Interviewer: A phenylalanine sits on a strand of the bacterial protein Cro, at the center of the site covered by this 78-residue minibinder.

The target sequence is: MLFFMKTETVLLSDLVAQEGQIKAADKIGCHQTAISAAIKKGREIYLEVRNGSVVSGFEVKPALNLPFHKNKKA

The starting binder is: SAANMSPAERRRFYLRKHRRLRRLVRLMRRIRERAGGNPSEADEARYERYRRMMRRTAREMAAAGVAEVNFFDDGAIQ

Backbone model:
């Protein structure tokens, strides 16, 4: 029985390190190959877990295209 | 105000906010570990405050254009 569980927040990488890909995939509701691919790519995924299941989360990716102004017309 | 930042300033802004996200997750983990399944009301309030700060920080990064931030419901990793 979980006593503190409104919502727990964990990194995907930490969840996988603690529980393995199969259990993490089960908690998230996806296939373990999606987990393996995400880990291999180094995706920064924050998972919100409630009652042993992921209920929400978010991913952060650094922006690839910075603002640039190569075209300067007078 | 991110539109007025140089590339180096945008990178520092990203790194500062990213470090805050990682710190908040670590602080939340420590509350859970210390409470040991028996959190006080103060522990629960602090945990929820950190959770809100984390989501706000992620939104700030997206609004500044230094990160793509995708919020999802369960099963969204594809």
């Amino acid at each position: 029985m979980l006593f503190f569980m409104k919502t727990e927040t964990v990194l995907l990488s930490d969840l996988v390190a603690q529980e393995g890909q199969i259990k993490a995939a089960d908690k998230i509701g996806c296939h373990q190959t999606a987990i393996s691919a995400a880990i291999k790519k180094g995706r920064e995924i924050y998972l919100e877990v409630r009652n042993g299941s992921v209920v929400s989360g978010f991913e952060v990716k650094p922006a690839l295209n910075l603002p640039f102004h190569k075209n300067k017309k007078a | 105000s991110a539109a007025n930042m140089s590339p180096a300033e945008r990178r520092r802004f990203y790194l500062r906010k990213h470090r805050r996200l990682r710190r908040l997750v670590r602080l939340m983990r420590r509350i859970r570990e210390r409470a040991g399944g028996n959190p006080s009301e103060a522990d629960e309030a602090r945990y929820e405050r950190y959770r809100r700060m984390m989501r706000r920080t992620a939104r700030e990064m997206a609004a500044a254009g230094v990160a793509e931030v995708n919020f999802f419901d369960d099963g969204a990793i594809q």

How do they fit together?

Designer: The binder lays two helices across Cro's strands and pairs a strand of its own with their edge. The structures are modeled rather than measured, so every effect on binding is a prediction too.

Interviewer: What happens with R to P at position 22 and F to L at position 71?

Designer: Predicted binding is unchanged. In the binder's first helix, R22 lies against Cro's L11 and forms a salt bridge with Cro's E44, whereas proline only grazes the target's Y46. On the binder's strand, leucine takes over the contact with Cro's F58. The salt bridge seems dispensable in this pairing, and the starting design remains the current lead.

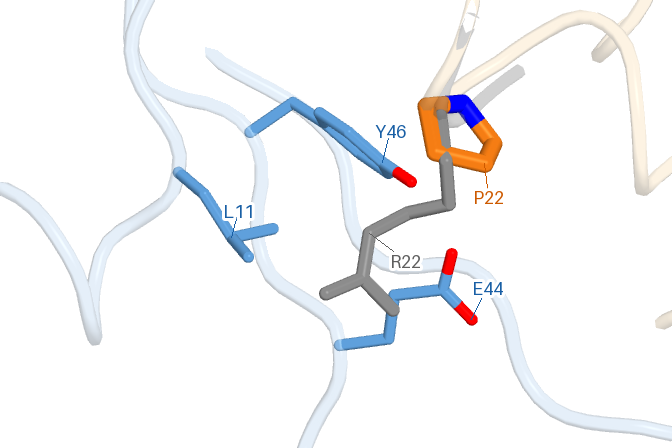
R to P at position 22 is shown near Cro's L11, E44 and Y46, with the old side chain gray, the new one orange and target residues blue. In every panel, a dashed line is a polar contact in that particular model; the text counts only contacts that most of the models share.

Interviewer: And R to K at position 10?

Designer: The variant is level with the current lead by the score. Arginine on the first helix just reaches Cro's L66, and lysine rests more fully against it. The positive charge is conserved, which may be why little changes.

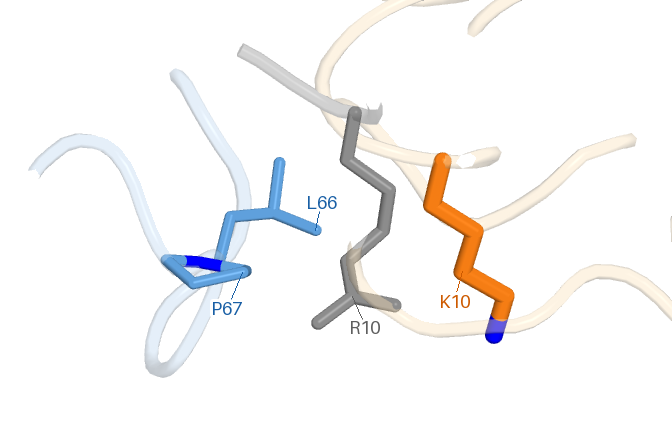
R to K at position 10 appears beside Cro's L66 and P67.

Interviewer: What about D to N at position 73 with I to L at position 77?

Designer: That pair is expected to enhance affinity. Binder position 73 loses its negative charge but still only brushes Cro's V55 and S56. In the binder's tail, leucine keeps isoleucine's contacts with the target's I28 and I45 and adds C30. The binder's R11 and Y14 also meet Cro's F68. Leucine may fit its nonpolar patch better, though neither mutation can be credited alone. Both enter the current lead.

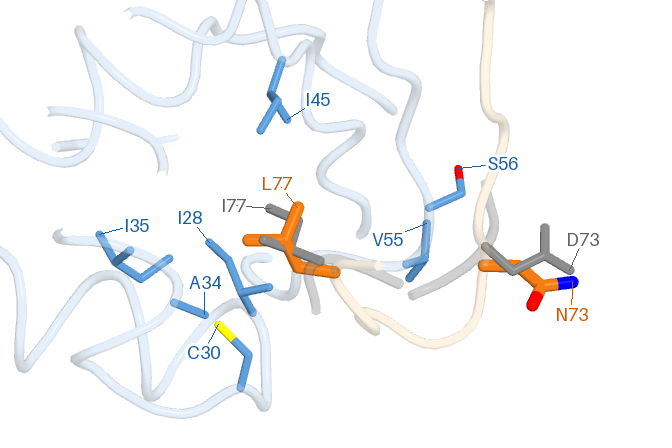
I to L at position 77 and D to N at position 73 are shown with Cro's I28, C30, I45, V55 and S56.

Interviewer: How does L to I at position 21 fare?

Designer: No change in affinity is expected. Leucine on the first helix skims Cro's Y46 and V60, while isoleucine settles against that tyrosine, and the binder's M54 gains contact with Cro's F58. The extra packing brings no evident advantage, so leucine stays.

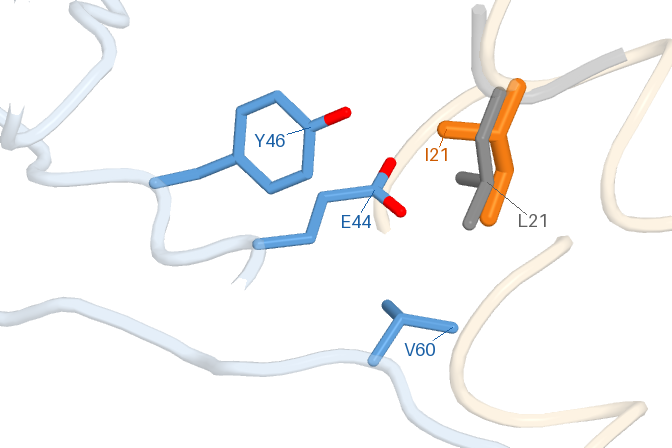
L to I at position 21 is drawn with Cro's E44, Y46 and V60.

Interviewer: Suppose R to K at position 10 comes with G to D at position 75?

Designer: Predicted binding holds steady. In the current lead, R10 hydrogen-bonds to Cro's N65 and touches its L66; lysine keeps only the latter. Aspartate gives up glycine's faint contact with the target's I28 and G29, and the binder's Q78 loses a backbone hydrogen bond to Cro's R43. Neither mutation is kept.

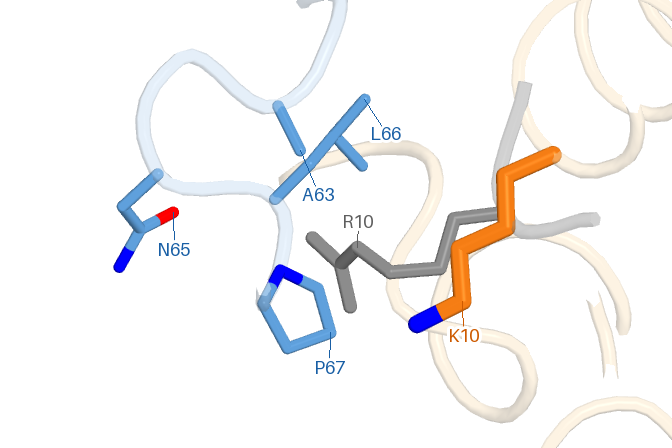
R to K at position 10 is shown among Cro's A63, N65, L66 and P67.

Interviewer: What does G to Y at position 37 do?

Designer: It ties by the score. Glycine, in the loop between the binder's helices, hardly reaches Cro's F4, while tyrosine lies against it. That part of Cro is a loop near the chain's start, where added packing may be worth little. Glycine stays.

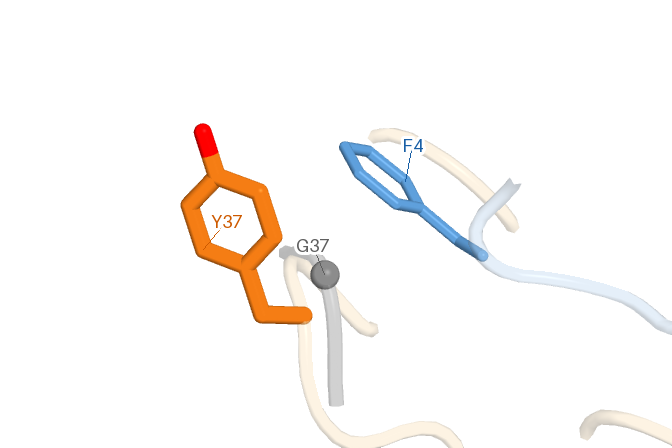
G to Y at position 37 appears next to Cro's F4.

Interviewer: And V to A at position 25 with E to Q at position 48?

Designer: Expected affinity is about the same. Alanine is too short to keep valine's contact with Cro's Y46. On the second helix, glutamine hydrogen-bonds to the backbone of Cro's T7, where glutamate had no stable partner, and the binder's E44 engages the target's M5 and K6. Losses and gains may cancel, and the current lead stands.

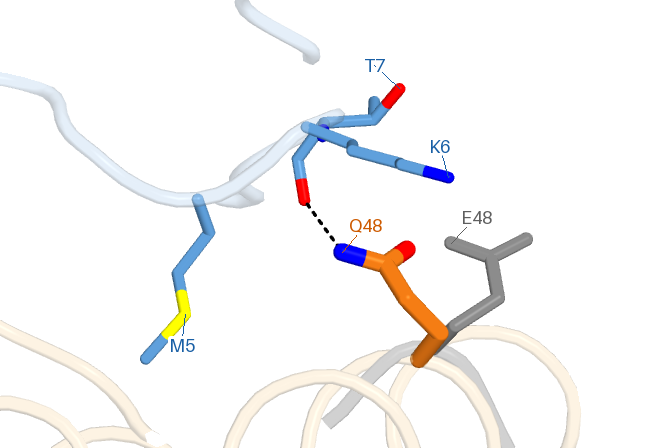
E to Q at position 48 is drawn with Cro's M5, K6 and T7.

Interviewer: What comes of M to R at position 54 and F to R at position 71?

Designer: Predicted binding is greatly reduced. The binder's M54 rests on Cro's T9 and Y46; arginine instead hydrogen-bonds to T9 and leans on Cro's F58. Arginine at 71 retains the F58 contact and adds a salt bridge to Cro's E48. Burying charges around an aromatic patch probably costs more than those bonds repay, though the blame cannot be divided. Both are dropped.

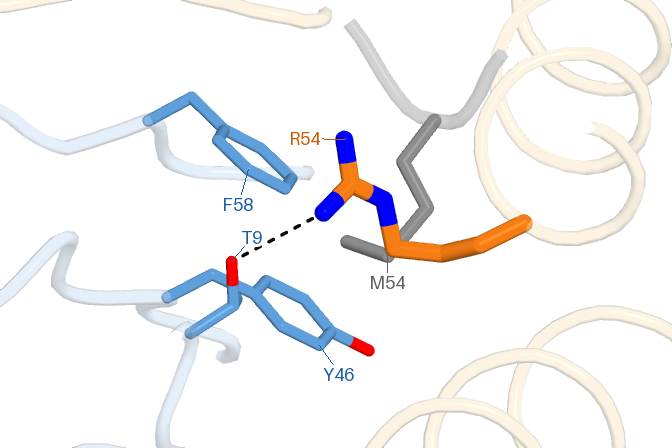
M to R at position 54 is shown with Cro's T9, Y46 and F58.

Interviewer: How about Y to L at position 47?

Designer: By the score, it is neither superior nor inferior. Tyrosine on the second helix contacts Cro's M5 and E8 and hydrogen-bonds to the backbone of its T9. Leucine merely grazes the target's T7. New packing by the binder's R22, M28 and M54 may compensate, but the mutation is not adopted.

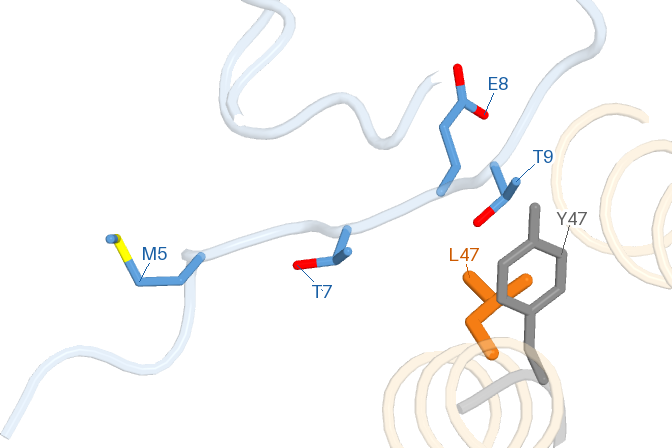
Y to L at position 47 appears with Cro's M5, T7, E8 and T9.

Interviewer: And Y to I at position 47?

Designer: Again, predicted binding is unchanged. Isoleucine also trades the tyrosine's contacts for a light touch on Cro's T7. Together these variants suggest that neither the ring nor its hydroxyl is essential, although the current lead keeps tyrosine.

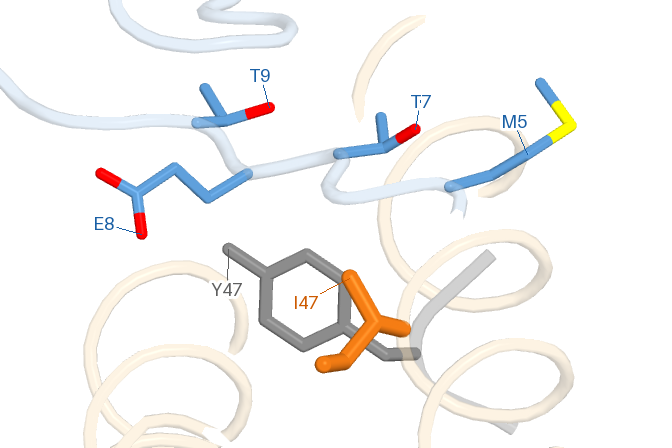
Y to I at position 47 appears with Cro's M5, T7, E8 and T9.

Interviewer: What is the effect of R to P at position 32?

Designer: This variant is superior by the score. Arginine, late in the first helix, touches Cro's F4, bonds to the backbone of its L2 and forms a salt bridge with its E8. Proline instead nestles against the target's F4 and M5. The binder's I31 and E44 also reach M5, and that glutamate hydrogen-bonds to the backbone of Cro's K6. Proline often disrupts helices, but here its compact ring may give Cro's opening loop a better nonpolar seat. It joins the current lead.

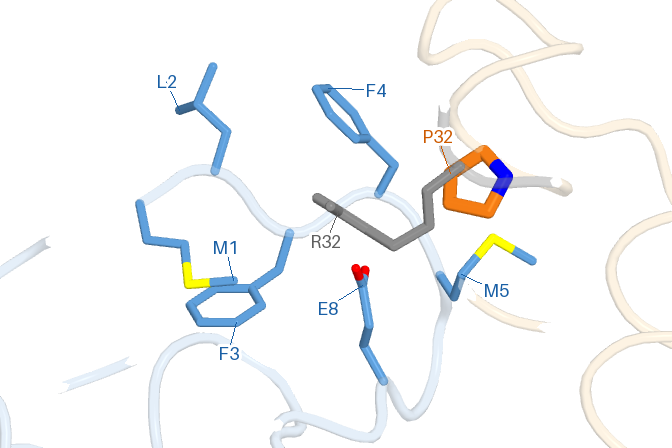
R to P at position 32 is shown with Cro's L2, F4, M5 and E8.

Interviewer: What about N to T at position 70?

Designer: Affinity is expected to stay put. Either residue on the binder's strand pairs with Cro's E59 through backbone atoms, which plausibly makes the side chain secondary. Asparagine remains.

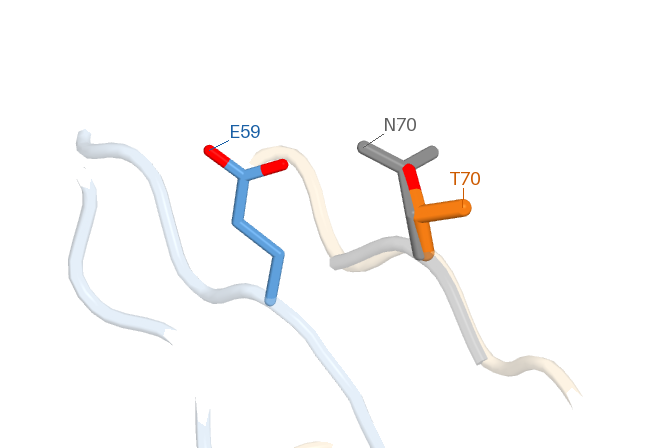
N to T at position 70 is drawn beside Cro's E59.

Interviewer: And H to M at position 18?

Designer: That mutation is expected to reduce affinity. Histidine on the first helix both touches Cro's E44 and hydrogen-bonds to it. Methionine contacts the target's E44 and V60 but cannot supply that bond. The binder's R22 gains a salt bridge to Cro's E44, while its E68 loses one to Cro's K61. A polar partner seems to suit this spot better than extra nonpolar contact, so histidine stays.

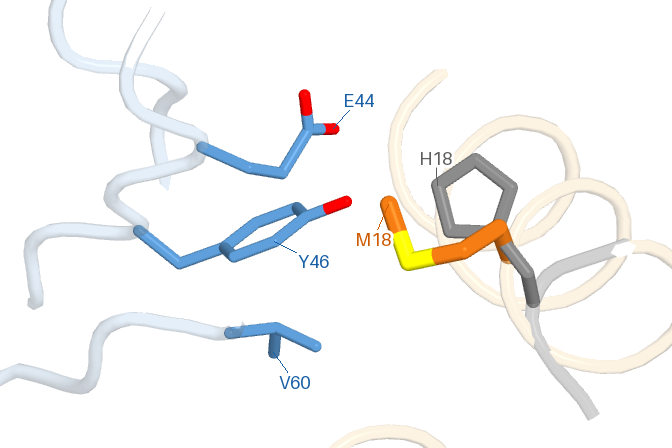
H to M at position 18 is shown with Cro's E44, Y46 and V60.

Interviewer: How do A to Y at position 67 and E to Y at position 68 fare?

Designer: The variant is far inferior by the score. Tyrosine at 67 presses on Cro's V60 and K61, which alanine only brushes. Tyrosine at 68 keeps the backbone bond to K61 but forfeits the salt bridge. Further along, the binder's N70 loses its backbone bond to Cro's E59, and its F72 leaves Cro's F58. The bulky rings may disturb the strand pairing, though their effects cannot be separated. Neither is kept.

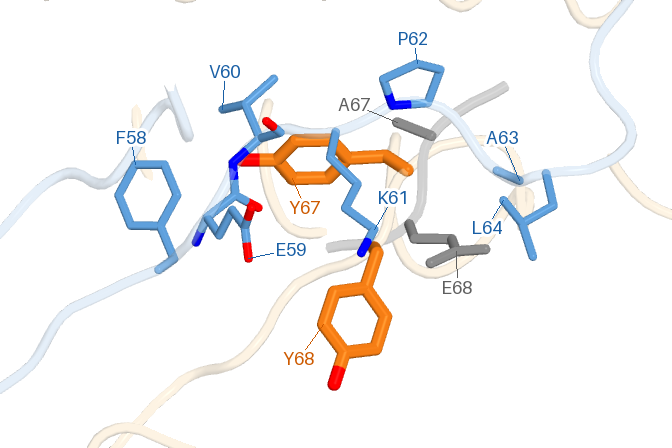
E to Y at position 68 and A to Y at position 67 appear along Cro's F58 through L64.

Interviewer: What happens with R to L at position 11?

Designer: Predicted binding is much the same. Arginine on the first helix lies against Cro's F68, whereas leucine only skims its L66. That contact with F68 appears expendable, but the current lead does not change.

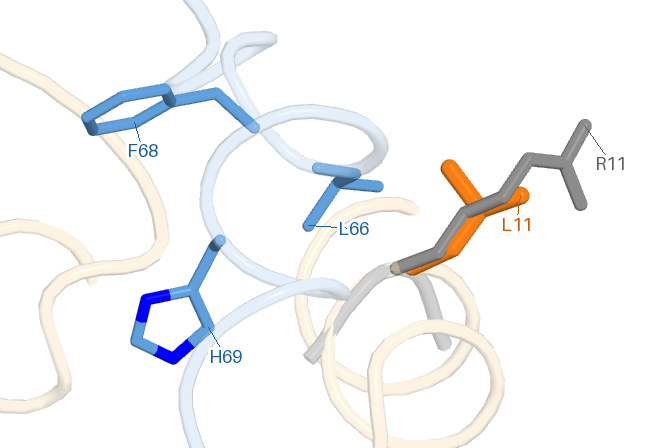
R to L at position 11 is drawn with Cro's L66, F68 and H69.

Interviewer: And R to L at position 55 with F to Y at position 72?

Designer: They match the current lead by the score. Leucine keeps arginine's contact with Cro's F58 but loses the salt bridge to its E48. Tyrosine preserves the backbone bond to Cro's G57, while exchanging packing on the target's I45, L47 and S56 for hydrogen bonds to its R43 and E59. These trades may balance, and neither mutation is carried forward.

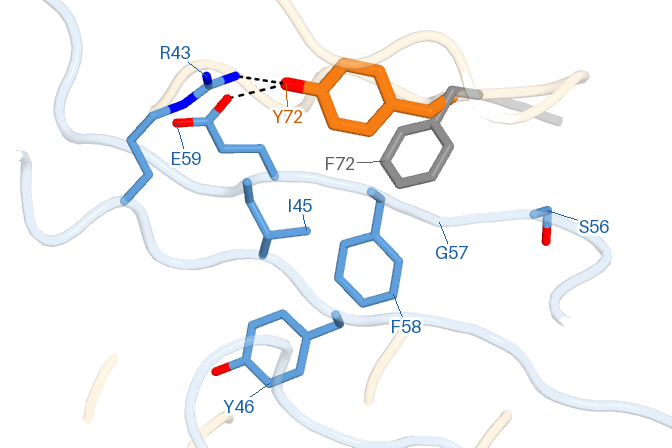
F to Y at position 72 is shown with Cro's R43, I45, G57, F58 and E59.

Interviewer: What does A to V at position 76 do?

Designer: It leaves expected affinity where it is. Neither side chain in the binder's tail makes lasting contact with Cro, which probably explains the indifference. Alanine stays.

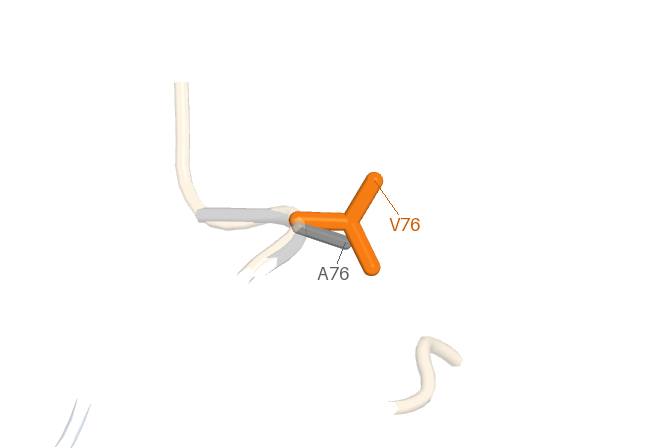
A to V at position 76 is shown with no target residue close enough to draw.

Interviewer: And R to S at position 11?

Designer: Predicted binding is unchanged. Serine keeps the contact with Cro's F68, touches its P67 and hydrogen-bonds to that proline's backbone. The contacts do not explain why this yields nothing, and arginine is retained.

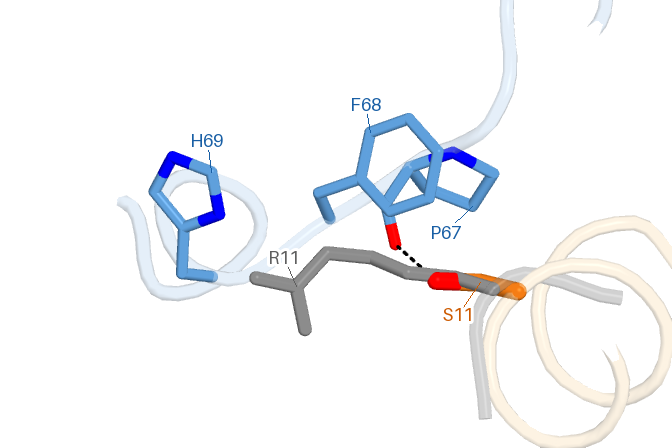
R to S at position 11 appears with Cro's P67, F68 and H69.

Interviewer: Which design comes out best overall?

Designer: The one carrying R to P at position 32, D to N at position 73 and I to L at position 77. Predicted binding is greatly improved over the start, and the interface is modeled with confidence.

Its sequence is: SAANMSPAERRRFYLRKHRRLRRLVRLMRRIPERAGGNPSEADEARYERYRRMMRRTAREMAAAGVAEVNFFNDGALQ

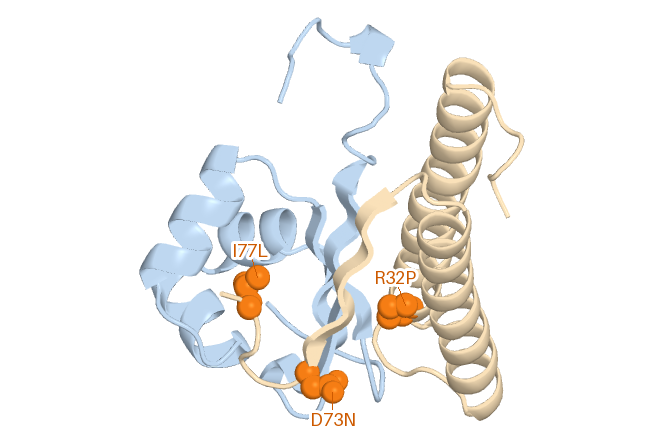
The final complex shows Cro in pale blue and the binder in pale orange, with side chains that differ from the start as orange spheres.

Interviewer: So what does this target want from a binder?

Designer: The predictions favor backbone pairing along Cro's strand edge, with the binder's V66, E68, N70, F72 and D74 bonding to the target's A63, K61, E59, G57 and V55. Beside it, they favor largely nonpolar cover for Cro's Y46 and F58, supplied by the binder's V25, M54, A58, V69, F71 and F72.

Around that core, they favor a hydrogen-bonding side chain at binder position 18 facing Cro's E44, proline at 32 against Cro's F4 and M5, and leucine at 77 near Cro's I28, together with asparagine at 73. Binder positions 10, 11, 47, 70 and 76 tolerate the substitutions tried.

They disfavor methionine at 18, paired arginines at 54 and 71, and paired tyrosines at 67 and 68. An added contact often leaves predicted affinity unchanged, so preserving the paired strand and its nonpolar neighbors appears to matter more than collecting new bonds.